The target is a DJ-1/PfpI domain-containing protein from the Bacteroidota/Chlorobiota group.

Target sequence: MIVINKSLLLILPAENFNETEYLTVKHILEISGFKLFIASDAHSLCTGKNGLKVRADVSFFNMNENNFAGIIFIGGSGVKNYWGNQNLYKIAKRFCEKKKLVSAICSAPVILAKAGLLEGKDATCYPEDRKELEKCGINYKDQSVVIQKNIITARDSSSSRDFANAIVNFYAK

Starting binder sequence: SNLTDAEIIAKIKKLLVKEGIMTEEEAKSATAVELADALLKVLVDFEAKPKGDKDKVRLMNRVAQILNEIISQ

Modelled complex:
């Protein structure tokens, strides 16, 4: 096993996060040697759509982005409550400005779109959310994973393994 | 949590063999990583199918909890 000594920030909505996306990303990244730190809003205990409880390590209101090599937004229906979250836009922009990984799966790519990170670029998201990306000037791609330099988007929970592998490959170079 | 993790894991290994995700030999010697990979396949397949059976939904929720504990070790 190759140990990659990098810490990544993993964003969960406090309610209704997608458990398959979370578990797949956590498993693949941790066996690849990453340290994952879970961030959510002011709540310390996140509940997945099927009841899985996961304790957040930090609040995204009180974290230092400099400690992390990249950011990962996990999906699920609860992410829609965060589509208008200005603080998440600012966080995503700061990671992107520093050319760090910025990644999102399922309904979470809408956050990156609304943050202005993908205008004129290719991206994917949960198909029902396609119009949210197109409103932001994005070329929607119905693909499992879309990579635009340091920005990685993925379509849905069936894309979780490809998404995690794309993240691993981003740091393998 | 009332049943031992070993009893739940045994039921999951039987399921993995029945579904063709693992052979019997693989299930006998499965490492935590191999079991986690197999459980992820079960969860993904279940999520892709229409939900109809409450007992199967409860089982999959327990599979997710066990998987979370395995990968958090």
């Amino acid at each position: 096993m190759i140990v990659i000594n990098k810490s990544l920030l993993l964003i969960l909505p406090a309610e209704n996060f997608n458990e398959t996306e979370y578990l797949t990303v956590k498993h693949i990244l941790e066996i690849s040697g990453f340290k994952l730190f879970i961030a959510s809003d002011a709540h310390s205990l996140c509940t997945g759509k099927n009841g899985l409880k996961v304790r957040a390590d930090v609040s995204f209101f009180n974290m230092n982005e400099n400690n992390f090599a990249g950011i990962i937004f996990i999906g699920g229906s609860g992410v829609k409550n965060y589509w208008g979250n200005q603080n998440l836009y600012k966080i995503a922009k700061r990671f992107c400005e520093k050319k760090k990984l910025v990644s999102a799966i399922c309904s979470a790519p809408v956050i990156l779109a609304k943050a202005g990170l993908l205008e004129g670029k290719d991206a994917t998201c949960y198909p029902e959310d396609r119009k949210e990306l197109e409103k932001c000037g994005i070329n929607y791609k119905d693909q499992s994973v879309v990579i635009q330099k340091n920005i990685i988007t993925a379509r849905d929970s069936s894309s979780s393994r490809d998404f995690a592998n794309a993240i691993v490959n981003f740091y393998a170079k | 949590s009332n049943l031992t993790d070993a009893e739940i894991i045994a039921k999951i290994k039987k399921l993995l063999v029945k579904e063709g995700i693992m052979t019997e030999e693989e299930a006998k010697s499965a490492t935590a990583v191999e079991l986690a990979d197999a459980l992820l396949k079960v969860l993904v397949d279940f999520e892709a199918k229409p939900k109809g059976d409450k007992d199967k939904v409860r089982l999959m929720n327990r599979v997710a909890q066990i998987l979370n504990e395995i990968i958090s070790q």

All structures and changes in binding described here are computed predictions, and none has been checked by experiment.

Q: How does the starting binder respond to S29->K + V33->R + V44->D?

A: The variant ranks far lower, with no reliable bound pose. In the starting design, binder V33 on helix 3 rests against target I31, V44 grazes target T20, and S29 on helix 2 makes no lasting contact. Putting charges in place of the valines may spoil nonpolar contacts, although no substitution is tested alone. The starting design remains the parent sequence.

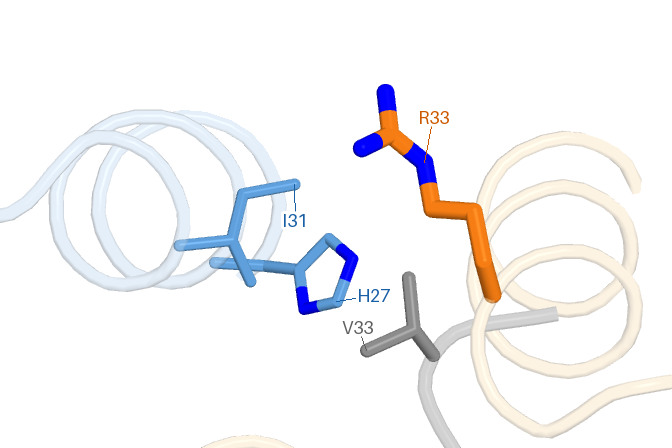
Binder V33->R near target H27 and I31, with the old side chain gray, the new one orange and target residues blue. Only one of the repeated predictions is pictured each time, with dashes for its possible hydrogen bonds; the discussion ignores those that don't recur across predictions.

Q: What happens with L43->D + E47->Q, both on helix 3?

A: This variant also ranks far worse and cannot be placed with confidence. Binder E47 hydrogen-bonds to target N18, T20 and S157 and forms a salt bridge with target K49. Glutamine can hydrogen-bond but lacks the charge for that bridge. Meanwhile, aspartate puts a charge where binder L43 brushes target T20 and L23. Either could be costly, and neither is kept.

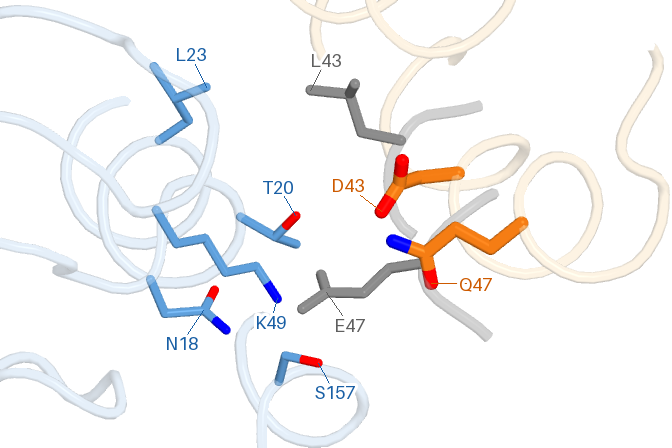
Binder E47->Q + L43->D, laid onto the earlier pose, with target N18, T20, L23, K49 and S157.

Q: What is the effect of V33->I + A36->T + E47->D?

A: The variant is expected to be a stronger binder and becomes the parent sequence. Binder D47 is shorter than glutamate but still acidic, keeping the bridge to target K49 and the hydrogen bonds to N18 and S157. Binder T36 lies against target H27 as alanine did, while I33 has no steady hold on target I31.

The pose shifts, bringing binder L43 against target T20 and L23, with a backbone hydrogen bond to T20. Binder D37 loses its bond to target H27, and L40 leaves target L23 and T24. The shorter acid may let helix 3 sit more favorably, but the three substitutions share the credit.

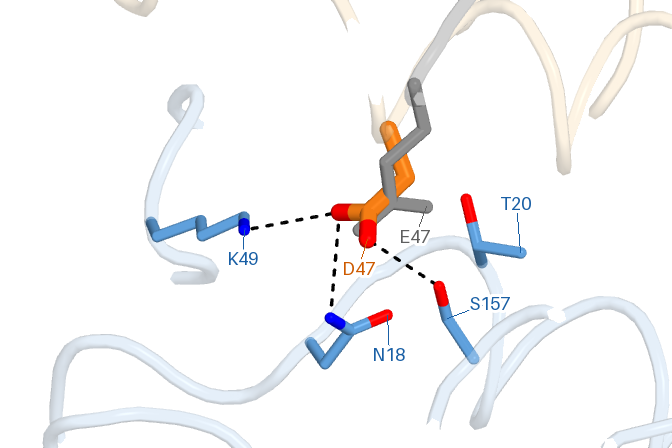
Binder E47->D with target N18, T20, K49 and S157.

Q: How does the binder fare with V44->S + D47->S?

A: It ranks lower, so the parent sequence stands. Binder S47 still hydrogen-bonds to target S157 but loses N18 and the bridge to K49. Binder S44 only skims target T20 and S158, whereas valine sat against S158. Serine is probably too small, and at position 47 too neutral, for a new contact between binder V57 and target N50 to compensate.

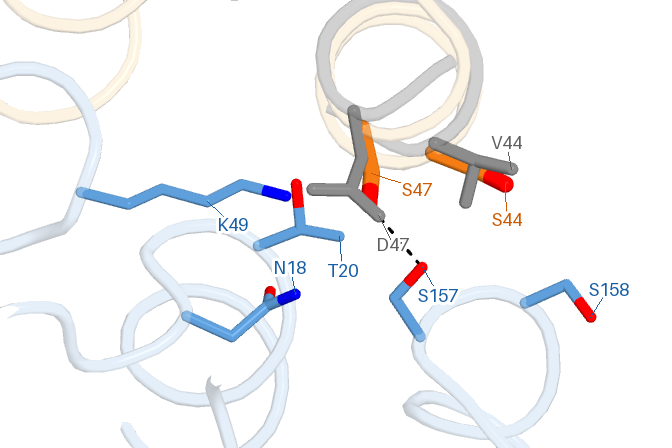
Binder D47->S + V44->S with target N18, T20, K49, S157 and S158.

Q: What follows from S29->K + K41->D?

A: The pair is predicted to be helpful and is carried forward. Binder K41 on helix 3 had no steady partner, whereas D41 forms a salt bridge with target R161. Position 29 stays out of contact, so placing an acid near that arginine is the likelier explanation. The result also suggests that S29->K was not the trouble in the first variant.

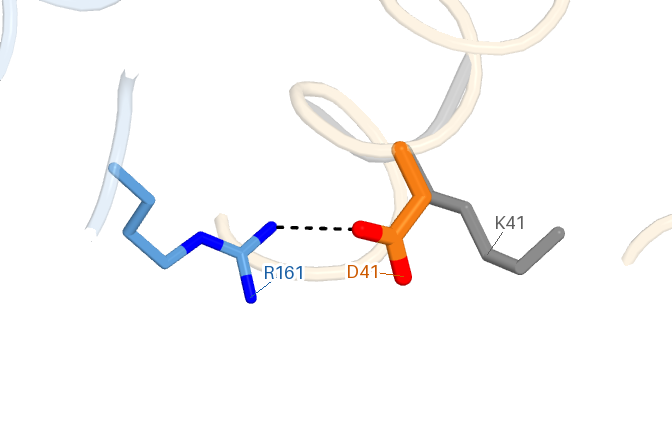
Binder K41->D with target R161.

Q: How does L40->Q + D47->K compare with the parent sequence?

A: It ranks far worse, yields no dependable pose and is dropped. Binder L40 lies against target T24, H27 and I28, a partly nonpolar surface that probably suits glutamine less. Lysine at binder position 47 replaces the acid paired with target K49, so attraction may turn into repulsion.

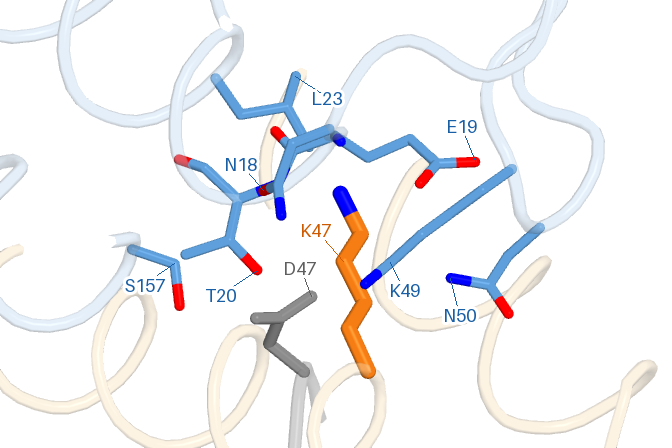
Binder D47->K, laid onto the earlier pose, with target N18, E19, T20, L23, K49, N50 and S157.

Q: What does I12->T + E34->S + F46->N do?

A: The variant ranks higher and becomes the parent sequence. Binder position 12 on helix 1 and positions 34 and 46 on helix 3 make no steady target contact before or after. Binder I71 gains a contact with target H27, but the contacts do not really explain the improvement.

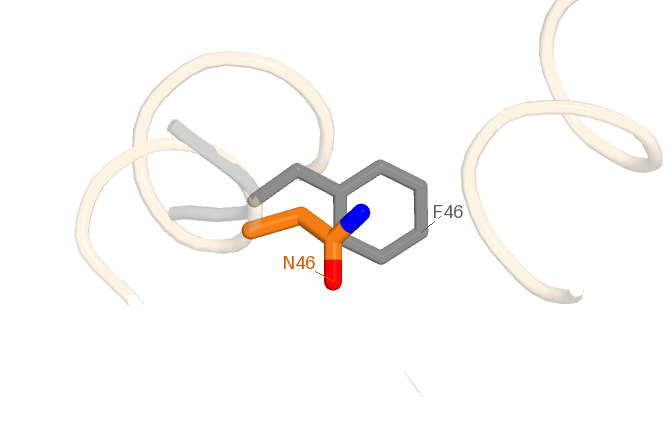
Binder F46->N, with no target residue close enough to draw.

Q: What is the result of L40->T + M60->K + I70->N?

A: The combination is predicted to be very harmful, leaving no credible pose. Binder L40 contacts target T24, I28 and R161. On helix 4, binder M60 meets target E19, N50 and L52, and I70 meets target H27. All three nonpolar side chains become polar or charged, which plausibly removes too much packing at once. The parent sequence is retained.

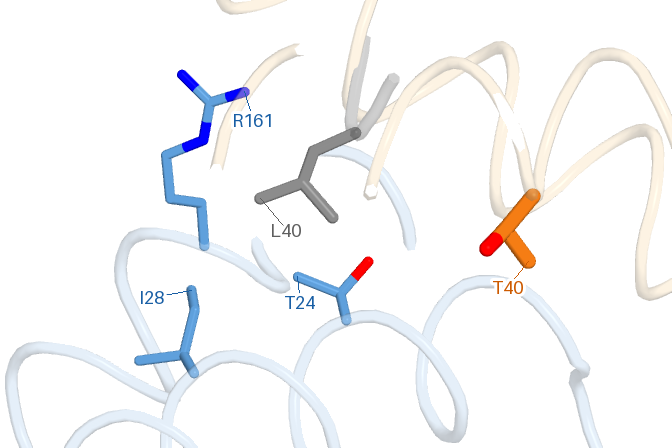
Binder L40->T, laid onto the earlier pose, with target T24, I28 and R161.

Q: Where does D41->R + D47->E rank?

A: It ranks lower and is set aside. Binder R41 loses the bridge to target R161, whose positive charge it now shares. Binder E47 keeps the bridge to target K49 and hydrogen-bonds to N18 and T20 rather than N18 and S157, while binder L40 picks up target L23. The lost charge pair is the clearest suspect, though the longer acid may contribute.

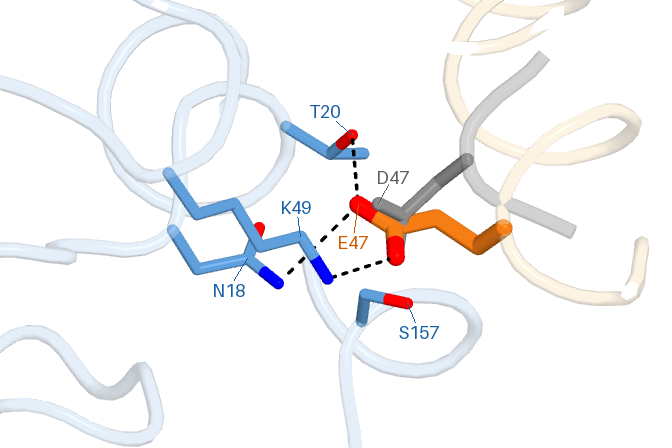
Binder D47->E with target N18, T20, K49 and S157.

Q: What comes of D41->V + L67->W + I70->M?

A: A much weaker binder is expected, and the variant is discarded. Binder V41 cannot pair with target R161. On helix 4, binder L67 and I70 both lay against target H27, but bulky W67 meets target I31 instead and M70 has no steady partner. The pose moves, and binder I71 also leaves H27. Binder D37 and L40 now engage that histidine, apparently without making up for the losses.

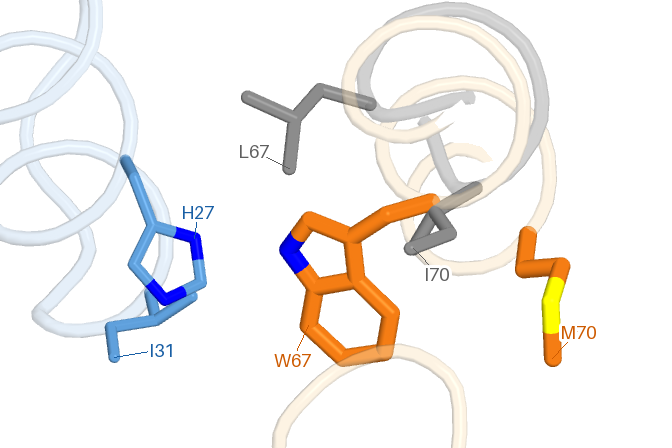
Binder L67->W + I70->M with target H27 and I31, the old binder laid onto the new pose.

Q: How does D41->H + D47->P perform?

A: It ranks far below the parent sequence and is not adopted. Binder H41 touches and hydrogen-bonds to target R161, but the salt bridge is gone. Binder P47 only brushes target S157, giving up the hydrogen bonds and the bridge to K49, and proline may also distort helix 3. Binder L40 gains target L23 and H27 and Q65 gains target L52, while M60 loses target N50. Extra packing seems a poor trade for the charge pairs.

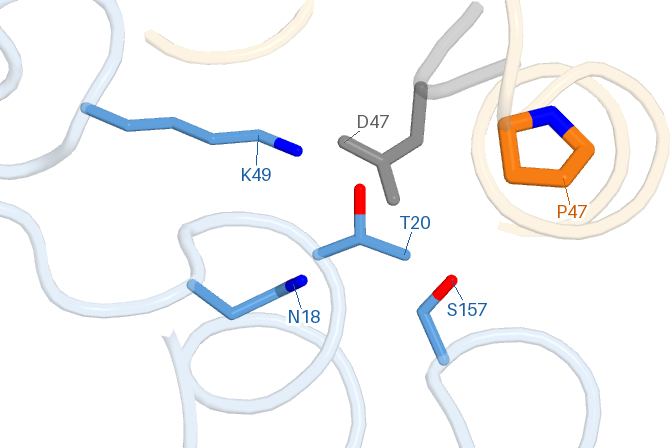
Binder D47->P with target N18, T20, K49 and S157.

Q: What does A64->L do on its own?

A: This substitution is predicted to be very harmful and is not kept. Binder A64 on helix 4 sits against target L23, whereas leucine contacts the polar target residues E19 and N50. Binder L40 gains target L23 and H27, to no evident benefit. The likely reading is that a larger side chain does not fit the space alanine occupies.

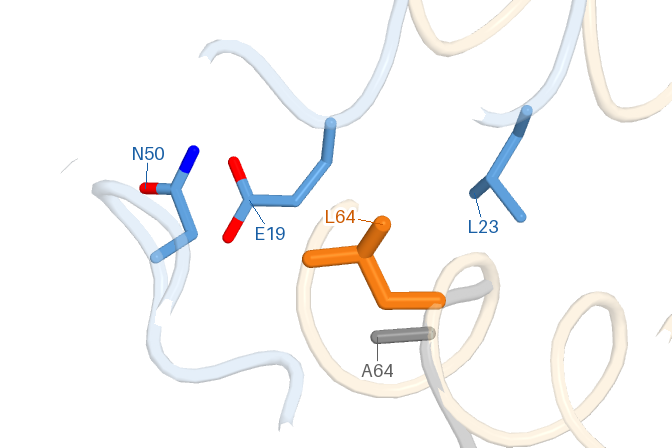
Binder A64->L with target E19, L23 and N50, the old binder laid onto the new pose.

Q: And L40->V?

A: The variant ranks worse, leaving the parent sequence unchanged. Binder V40 keeps target T24 and R161 but exchanges I28 for H27. Binder D37 gains a hydrogen bond to target H27, and M60 loses target N50. Valine is nonpolar but shorter than leucine and less favorable in a helix, so reach or helix stability may matter here.

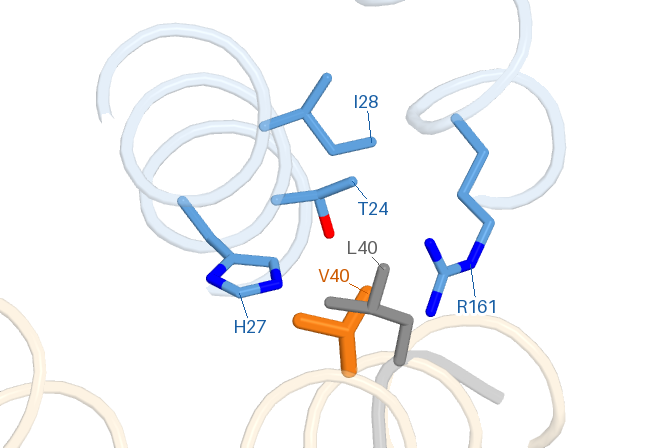
Binder L40->V with target T24, H27, I28 and R161.

Q: What is the effect of N61->A?

A: It is expected to give a stronger binder and enters the parent sequence. Binder N61 on helix 4 only grazed target L52, and alanine is in similarly light contact with target E19, L23 and L52. The pose shifts: binder D37 hydrogen-bonds to target H27 and L40 meets target L23 and H27, while M60 leaves target N50 and I71 leaves H27. A small, helix-favoring residue may let the binder settle better, since alanine itself adds little contact.

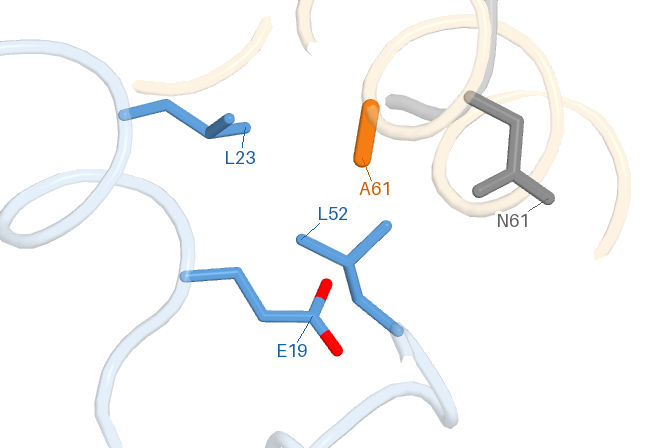
Binder N61->A with target E19, L23 and L52.

Q: How does V44->I + A48->K + N68->Q compare?

A: The variant ranks about the same, and the parent sequence is kept. Binder I44 retains target T20 but loses S158, which binder K48 now skims. On helix 4, binder Q68 stays against target K26, adds H27 and trades asparagine's hydrogen bond to target E30 for one to the backbone of target L23. These exchanges may each be minor or may cancel out.

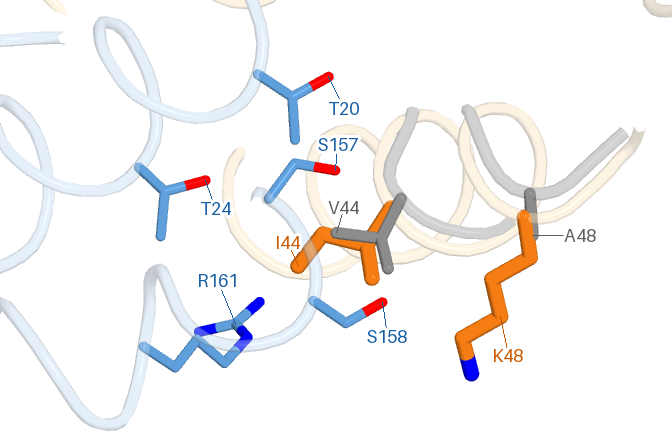
Binder V44->I + A48->K with target T20, T24, S157, S158 and R161.

Q: What happens with R58->N?

A: The variant ranks far lower and is rejected. Binder R58 on helix 4 lies against target N50 and hydrogen-bonds to its backbone, while the shorter asparagine makes no steady contact. The pose shifts, costing binder D37 its links to target H27 and R161, and Q65 its contact with target L52. Binder D47, A61 and A64 gain contacts with target N18, N50 and E19, respectively. Arginine's reach probably helps hold the binder in position.

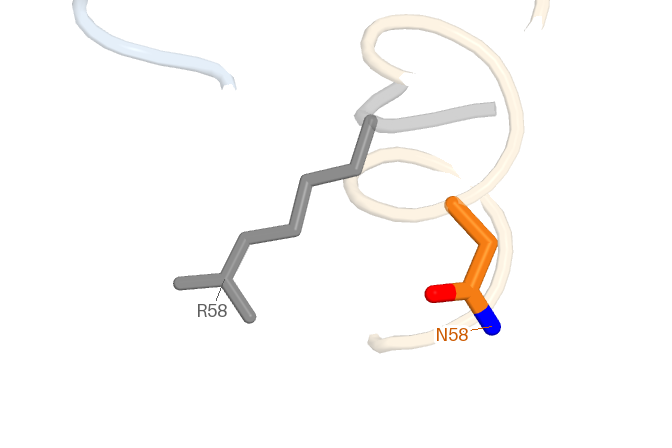
Binder R58->N, the old binder laid onto the new pose, with no target residue close enough to draw.

The best design overall carries I12->T + S29->K + V33->I + E34->S + A36->T + K41->D + F46->N + E47->D + N61->A. It ranks far higher than the starting design, and its interface is predicted with confidence.

Final binder sequence: SNLTDAEIIAKTKKLLVKEGIMTEEEAKKATAISLTDALLDVLVDNDAKPKGDKDKVRLMARVAQILNEIISQ

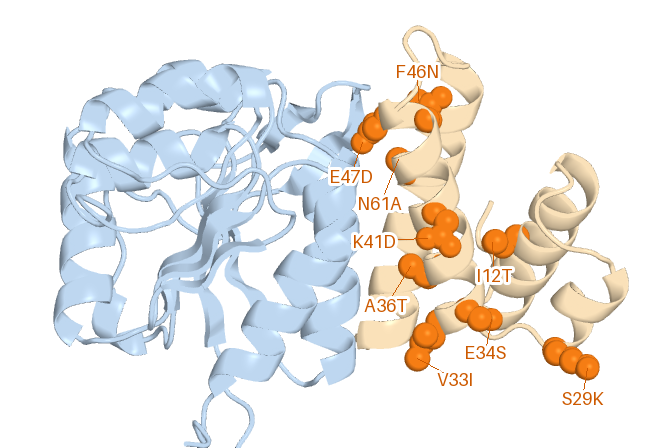
The final complex, with the target pale blue, the binder pale orange and side chains that differ from the start as orange spheres.

Against this target, the predictions favor acids on binder helix 3 opposite the target's basic residues. Binder D47 pairs with target K49 and hydrogen-bonds to T20 and S157, while D41 and D37 pair with target R161. Between them, the predictions favor leucine at binder position 40, against target L23, T24 and H27, with nonpolar L43 and V44 over target T20.

On helix 4, they favor a long arginine at binder position 58 to reach the target's N50 loop, and small alanines at 61 and 64. Binder Q65 meets target L52 and K53, and polar N68 and S72 hydrogen-bond to target E30.

The predictions argue against shortening binder L40 or R58, or adding bulk at position 64, each tested alone. Combined substitutions also caution against removing the acids at 41 and 47 or making the nonpolar contact positions polar.